The target is a YgiT-type zinc finger protein from Paenibacillus, or possibly one domain of it. Its site combines a helical face with neighboring strands and loops, offering aromatic, charged and backbone groups to the binder, a 126-residue nanobody.

Target sequence: MENFVPIKCFQCGAHNLLKVNWFYRDKDGTLISDKIPAYECQNCGEHTFTRESHAASEAAYKAYTEKSNMR

Starting nanobody: QVQLVESGGGPVEAGGSLRLSCAASGRTSSIFSVAWFRQAPGKEREFLSVLNWRDGSTSIADSVKGRFTMSRDPAKITVYLQMNGLKPEDTAVYYCAASSLFYPGGSSGRGFFVDWGQGTQVTVSS

Structure prediction before any mutation:
């Protein structure tokens, strides 16, 4: 199953997007994951997240909270 | 995925108040952030506010701070937007959106959200 690729930036409409690893941080700045896929607009720098991004973030957050509970 | 249904829109006179509701259903355990956006005719969708579902905290866009307040019903998967001191420039379709990501707020959060409601129209007469 191939990942959906956004066609254009939702903020500025440019078609110049790059797939990057987005650093997902909790409210207090603690890193939850450094491997969340996202699409970064090369014109304005805004990020677009897909359902793949949300699935990865959900899994990363679950693992993060399980570690916190073991402390 | 999450289904979102907005309600509470309608006509209102300038200076008046309105409370919008957004009811969530489906895979609601995946929700981290719920936000309100609006889109006026001929304009891009504008971020208004976001609620962190994990701790209940909110962030409000500067353009509506002091007039708009976001809240939730902890017994239901429902968020609200209380809009006071309404102006004709607040005329727009108001959208509720949900994300599995923590979103801190800001001017351009549309890309963080994958589940959207169909919107509710607010029309402020002068």
């Amino acid at each position: 199953m191939e990942n959906f690729v956004p066609i254009k930036c939702f903020q500025c409409g440019a078609h110049n997007l790059l797939k990057v690893n987005w650093f997902y941080r909790d409210k207090d700045g603690t890193l939850i994951s450094d491997k969340i896929p996202a699409y970064e607009c090369q014109n304005c720098g805004e990020h677009t997240f897909t359902r793949e991004s949300h699935a990865a973030s959900e899994a990363a957050y679950k693992a993060y909270t399980e570690k916190s509970n073991m402390r | 995925q999450v289904q979102l249904v907005e309600s509470g829109g309608g006509p209102v006179e300038a200076g008046g108040s309105l409370r919008l509701s957004c009811a969530a259903s489906g895979r609601t355990s995946s929700i981290f952030s719920v936000a309100w956006f609006r889109q006026a005719p001929g304009k891009e969708r504008e971020f208004l506010s976001v609620l962190n579902w994990r701790d209940g905290s909110t962030s409000i866009a500067d353009s509506v701070k002091g007039r708009f307040t976001m809240s939730r019903d902890p017994a239901k998967i429902t968020v609200y937007l209380q809009m006071n001191g309404l102006k004709p420039e607040d005329t727009a379709v108001y959208y509720c959106a949900a994300s599995s990501l923590f979103y801190p707020g800001g001017s351009s959060g549309r890309g963080f959200f994958v589940d959207w409601g169909q919107g509710t129209q607010v029309t402020v007469s002068s």

Every structure and binding effect here is computed, and none has been measured. Numbering runs sequentially along each chain, without an antibody scheme. Replacements are always in the nanobody, and each round is compared with the parent sequence, the best design so far.

Round 1 makes F112P in CDR3, where phenylalanine lies against target W22 and F49 and hydrogen-bonds through its backbone to target H54. The variant ranks worse and has no reliable pose. Proline probably cannot cover the aromatic patch, and it constrains the backbone.

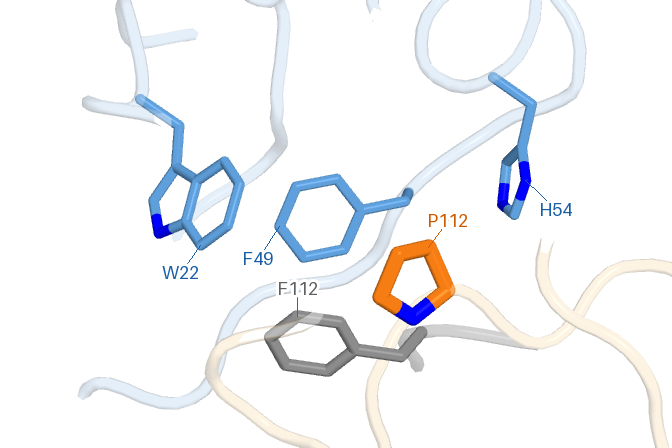
F112P is laid onto the parent's pose near target W22, F49 and H54, with the old side chain gray, the new one orange and target residues blue. The close-ups each come from a single predicted structure, whose polar contacts are dashed; a bond that most other predictions lack is treated as absent in the text.

Round 2 combines R54K+R110L. R54 in CDR2 rests on target Y61, and R110 in CDR3 on target F10. The ranking is about level, so the parent sequence stays. Both new residues keep those contacts, suggesting that neither ring needs arginine as its partner.

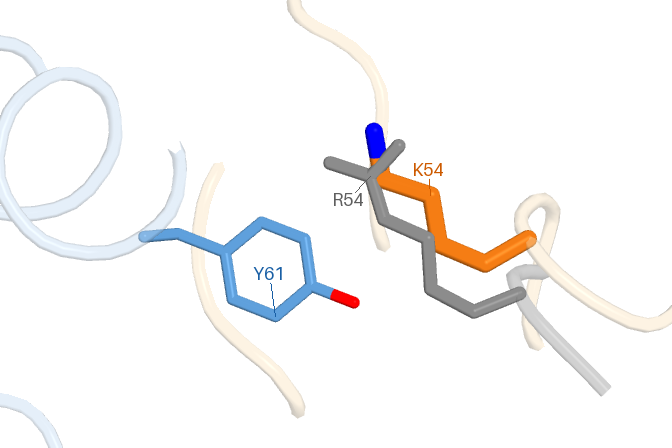
R54K is shown beside target Y61.

Round 3 tries S57D+G111M. The nanobody's S57, in CDR2, has no lasting target contact, while G111 in CDR3 forms a backbone-to-backbone hydrogen bond with target F49. The pair is predicted to impair binding, and its placement is uncertain. Methionine may crowd the close backbone approach, though the aspartate could contribute.

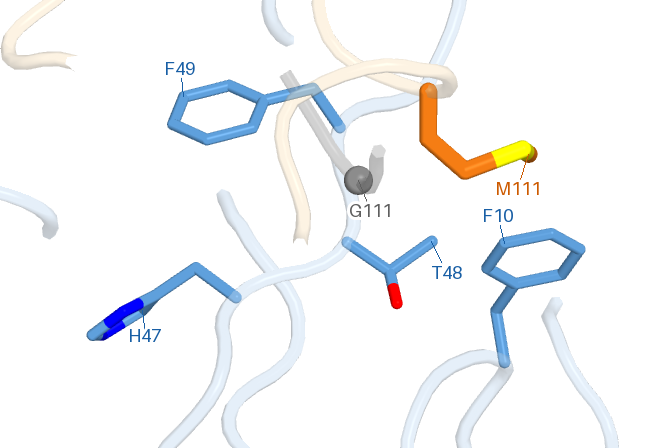
G111M is shown with target F10, H47, T48 and F49.

Round 4 makes D115N, at a CDR3 aspartate that forms a salt bridge with target R51. This design ranks lower, with no dependable pose. Asparagine is similar in shape but neutral, so lost charge pairing is the likely cause.

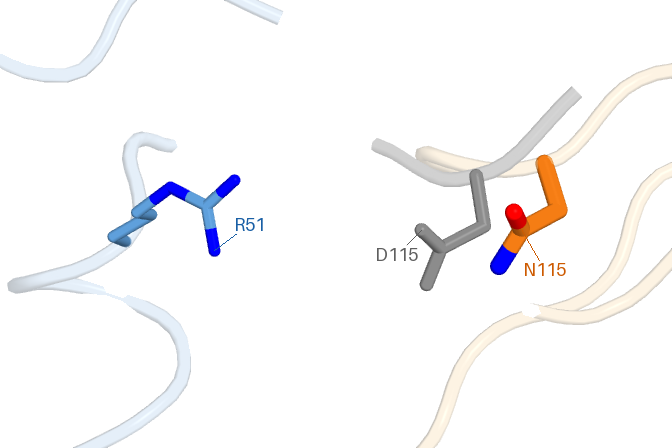
D115N is shown beside target R51.

Round 5 pairs S100G+D115M. S100 in CDR3 sits against target H54 and bonds to it through the backbone, and D115 pairs with target R51. The variant is predicted to bind worse and is not convincingly placed. Losing the charge again could suffice, leaving glycine's effect unknown.

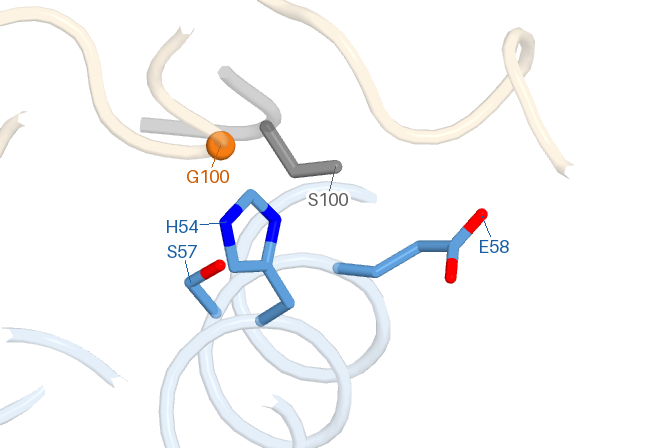
S100G is shown with target H54, S57 and E58.

Round 6 introduces D55I+L101M+F112L. D55 in CDR2 forms a salt bridge with target K27, L101 in CDR3 nestles against target Y24, F49 and S57, and F112 covers target W22 and F49. Together they are predicted to destabilize the complex, and no clear pose emerges. Lost charge, altered shape or the missing ring could each be responsible.

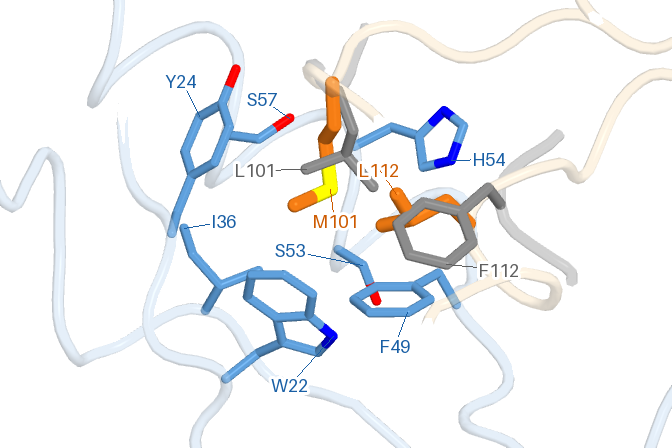
L101M+F112L is shown with target residues including W22, Y24, F49 and S57.

Round 7 tests F102L+P104Y in CDR3. F102 contacts target Y24, D26 and K27, with a backbone hydrogen bond to Y24, whereas P104 makes no consistent contact. The design ranks better and becomes the parent sequence. L102 keeps the bond and lies against target Y24 and Y61. Y104 takes over the packing on target D26 and K27 and hydrogen-bonds to the K27 backbone. The pair probably helps by covering more of the site.

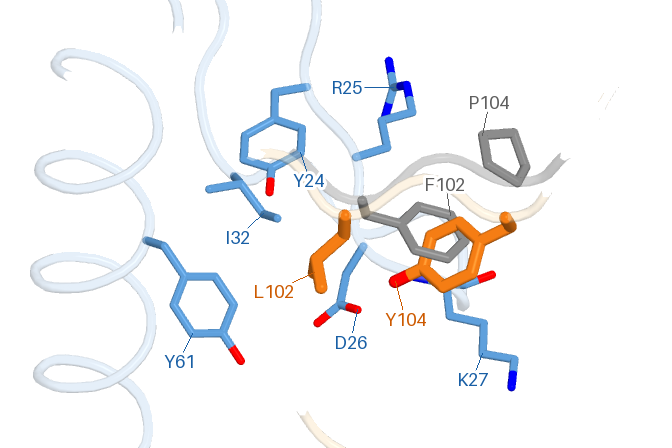
F102L+P104Y is shown with target Y24, R25, D26, K27, I32 and Y61.

Round 8 makes G111W, at the glycine bonded to the backbone of target F49. Predicted binding is far worse, with no trustworthy pose. As with methionine earlier, the likely explanation is a lack of room for bulk where the backbones meet.

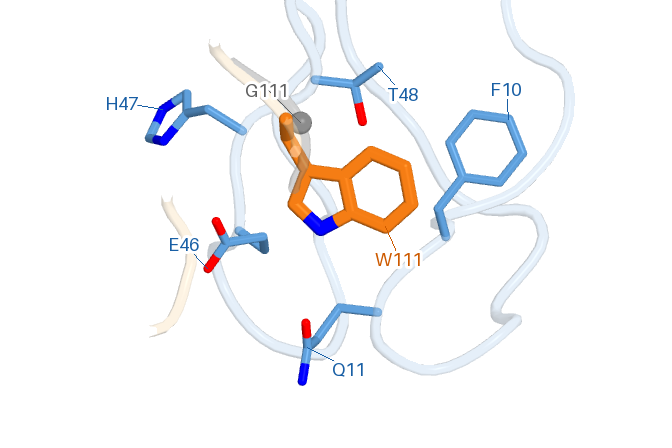
G111W is shown with target F10, Q11, E46, H47 and T48.

Round 9 combines L102F+F112Y. L102 touches target Y24 and Y61, and F112 touches target W22 and F49. The ranking hardly moves, and the parent sequence is retained. Both positions keep their backbone bonds, but F102 loses packing on target Y24 and Y112 on target W22. Elsewhere, S108 gains contact with target Q11, and Q1 leaves target R51. Tyrosine appears tolerable at 112, perhaps because it preserves a ring.

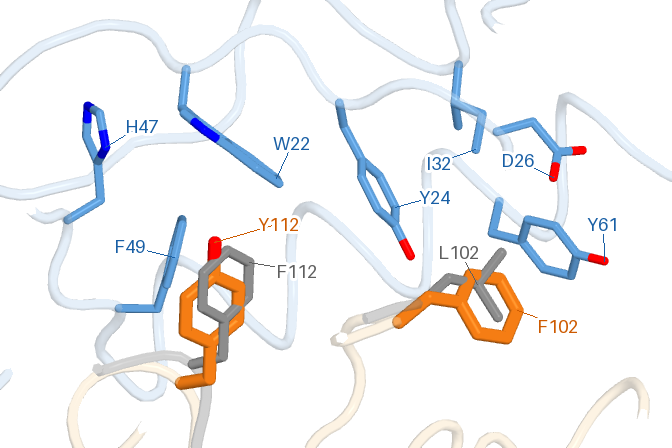
L102F+F112Y is shown with target residues including W22, Y24, F49 and Y61.

Round 10 tries L101N+F112M. L101 now contacts target W22, Y24, F49 and S57, sharing W22 and F49 with F112. The variant ranks much lower and lacks a credible pose. A polar amide and a flexible chain are probably poor substitutes within this aromatic cluster, though their effects cannot be separated.

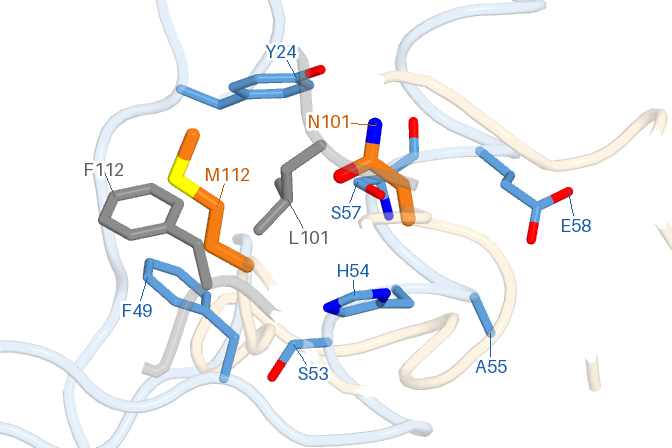
L101N+F112M is laid onto the parent's pose near target Y24, F49, H54 and S57.

Round 11 makes L102P+F112G+V114L. L102 bonds through its backbone to target Y24, F112 covers target W22 and F49, and V114 in CDR3 meets target T50, R51 and H54. The trio is predicted to impair binding severely, and its pose is unresolved. Proline lacks a backbone hydrogen donor and glycine removes the ring, either of which might explain the loss.

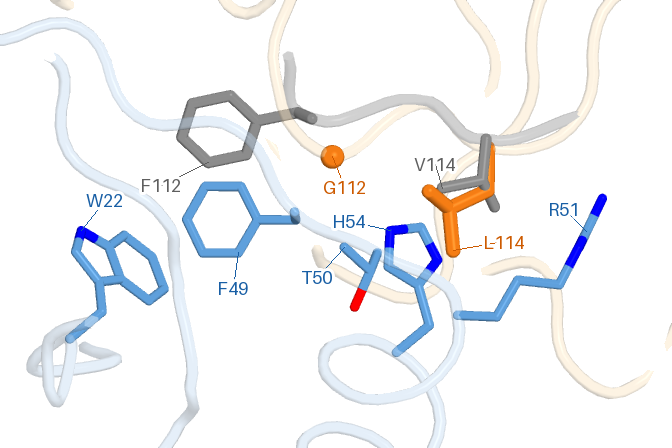
F112G+V114L is laid onto the parent's pose near target W22, F49, T50, R51 and H54.

Round 12 tests S99V, at a CDR3 serine that only grazes target H54. The result ranks far worse, with no reliable placement. So slight a contact does not explain this, although a branched side chain might disturb the loop's shape.

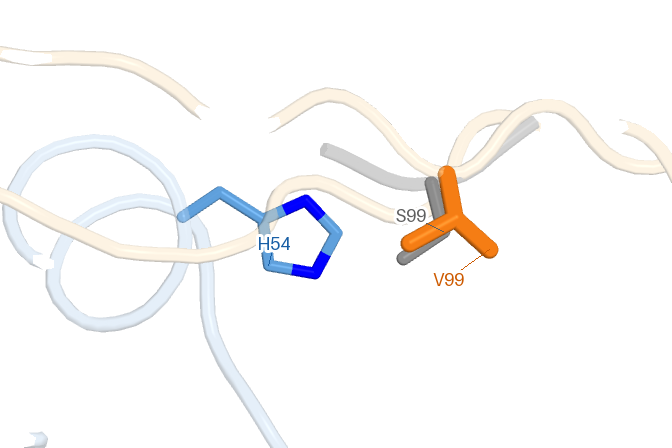
S99V is laid onto the parent's pose beside target H54.

Round 13 introduces S100H+L101Q+D115Y. S100 now hydrogen-bonds to target H54, S57 and E58, L101 occupies the aromatic cluster, and D115 pairs with target R51. The set is predicted to destabilize the complex greatly, leaving the pose in doubt. Added bulk, polarity among the rings and a lost salt bridge are all plausible causes.

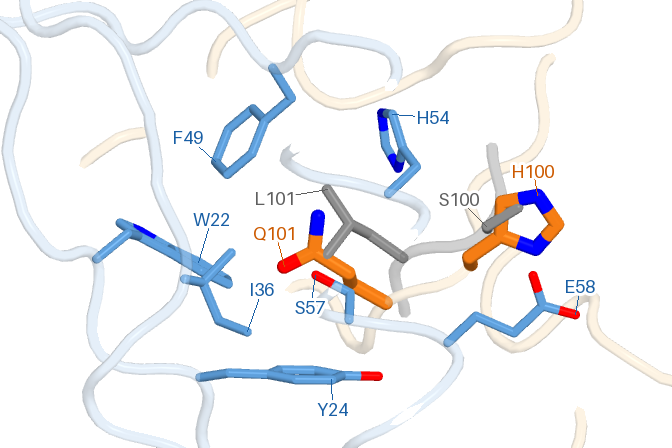
S100H+L101Q is shown with target residues including Y24, F49, H54, S57 and E58.

Round 14 pairs F32M+S107E. F32 in CDR1 leans on target Y61, and S107 in CDR3 just brushes target E46. The variant is predicted to bind better, and both replacements are carried forward. M32 keeps the Y61 contact, while E107 lies against target E46 and hydrogen-bonds to the side chain and backbone of target H47. S108 gains a backbone bond to target E46, and Q1 loses contact with target R51. The new bonds may outweigh repulsion between the two glutamates, but neither replacement is tested alone.

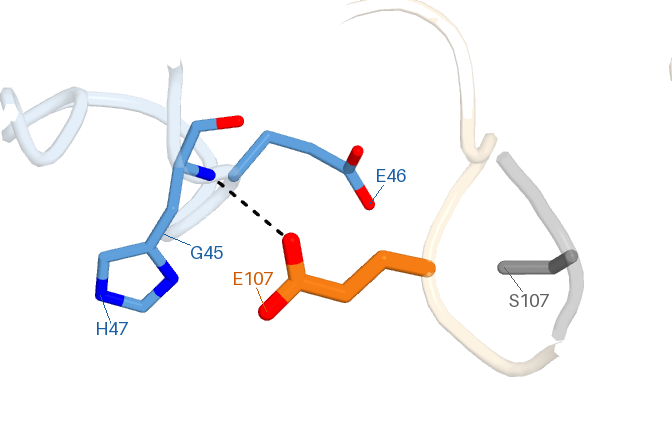
S107E is shown near target G45, E46 and H47, with the old binder laid onto the new pose.

Round 15 makes V114L alone. Valine contacts target T50, R51 and H54, with a backbone bond to R51. This replacement is predicted to improve binding and joins the parent sequence. Leucine touches the same three residues without that bond, and L101 gains contact with target H54. The longer side chain probably fits the start of the helix better, which suggests the other replacements caused the loss in round 11.

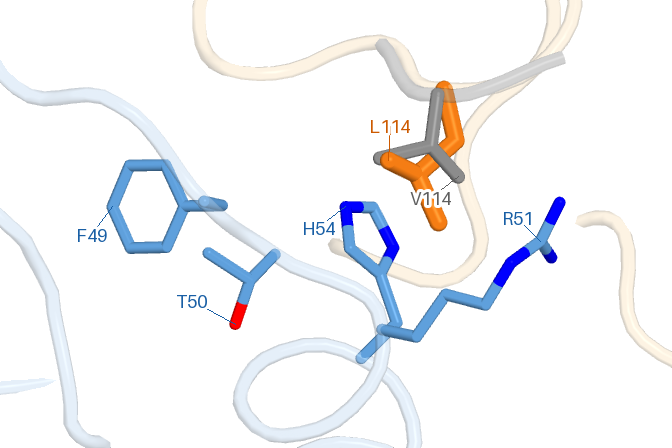
V114L is shown with target F49, T50, R51 and H54.

Round 16 combines N52R+R54V+R110V. N52 in CDR2 has no persistent target contact. R54 now forms a salt bridge with target D26 and a hydrogen bond with target Y61, while R110 rests on target F10 and bonds to target Q11. The design ranks higher and becomes the parent sequence. R52 makes no lasting contact either, V54 only skims Y61, and V110 stays on F10. Elsewhere, Y104 gains a bond to the backbone of target R25, and S100 gains packing on target H54 and a backbone bond to target S57. Hydrogen bonds from the nanobody's S57, S100 and S108 to target K27, H54 and Q11, respectively, disappear. These mixed changes do not clearly explain the gain.

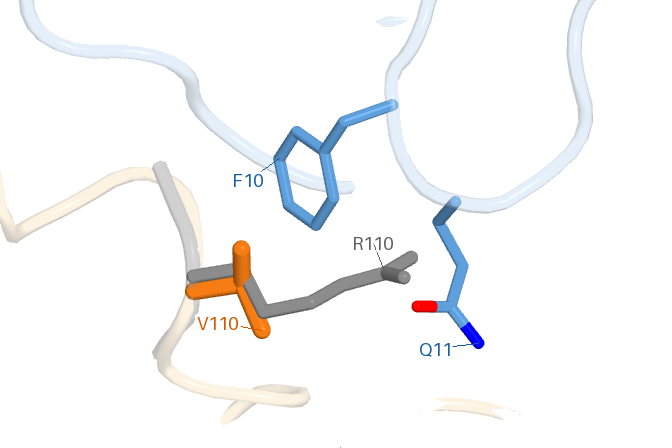
R110V is shown beside target F10 and Q11.

This design is the best overall, ranking far better than the start with a confidently predicted interface. It carries F32M+N52R+R54V+F102L+P104Y+S107E+R110V+V114L.

Final nanobody: QVQLVESGGGPVEAGGSLRLSCAASGRTSSIMSVAWFRQAPGKEREFLSVLRWVDGSTSIADSVKGRFTMSRDPAKITVYLQMNGLKPEDTAVYYCAASSLLYYGGESGVGFFLDWGQGTQVTVSS

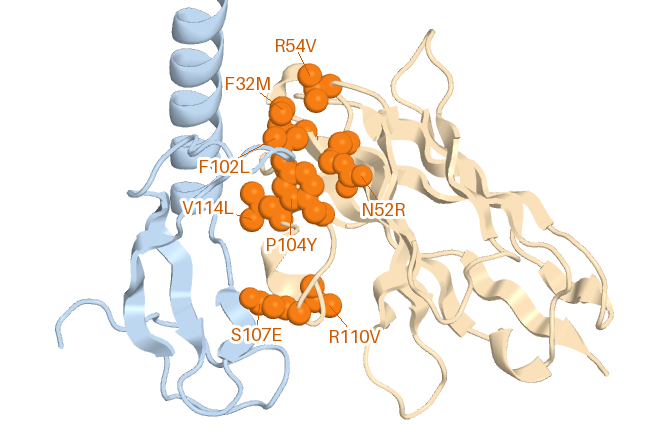
The final complex shows the target in pale blue and the nanobody in pale orange, with side chains that differ from the start as orange spheres.

For this target, the predictions favor an interface carried mainly by CDR3. Its core has leucine at 101 and an aromatic ring at 112 against the cluster of target W22, Y24 and F49, with glycine at 111 letting the backbones meet. Leucine is preferred to valine at 114, against target R51 and H54, and serine suits 99 and 100.

Around that core, the favored design has L102 against target Y24 and Y61, Y104 on the target's R25 to K27 loop, and E107 and S108 bonding to target H47 and E46. Nonpolar side chains suffice at 32 and 110, on target Y61 and F10. Most of these choices were tested only in combination. The nanobody's R27 and D55 retain salt bridges to target E58 and K27, though neither bridge was probed alone. Aspartate also appears worth keeping at 115, even though its bridge to target R51 is not among the final contacts.

The predictions argue against bulk at 111, valine at 99, losing the ring at 112 and neutralizing 115. With less certainty, they also disfavor polar side chains at 101 and proline at 102.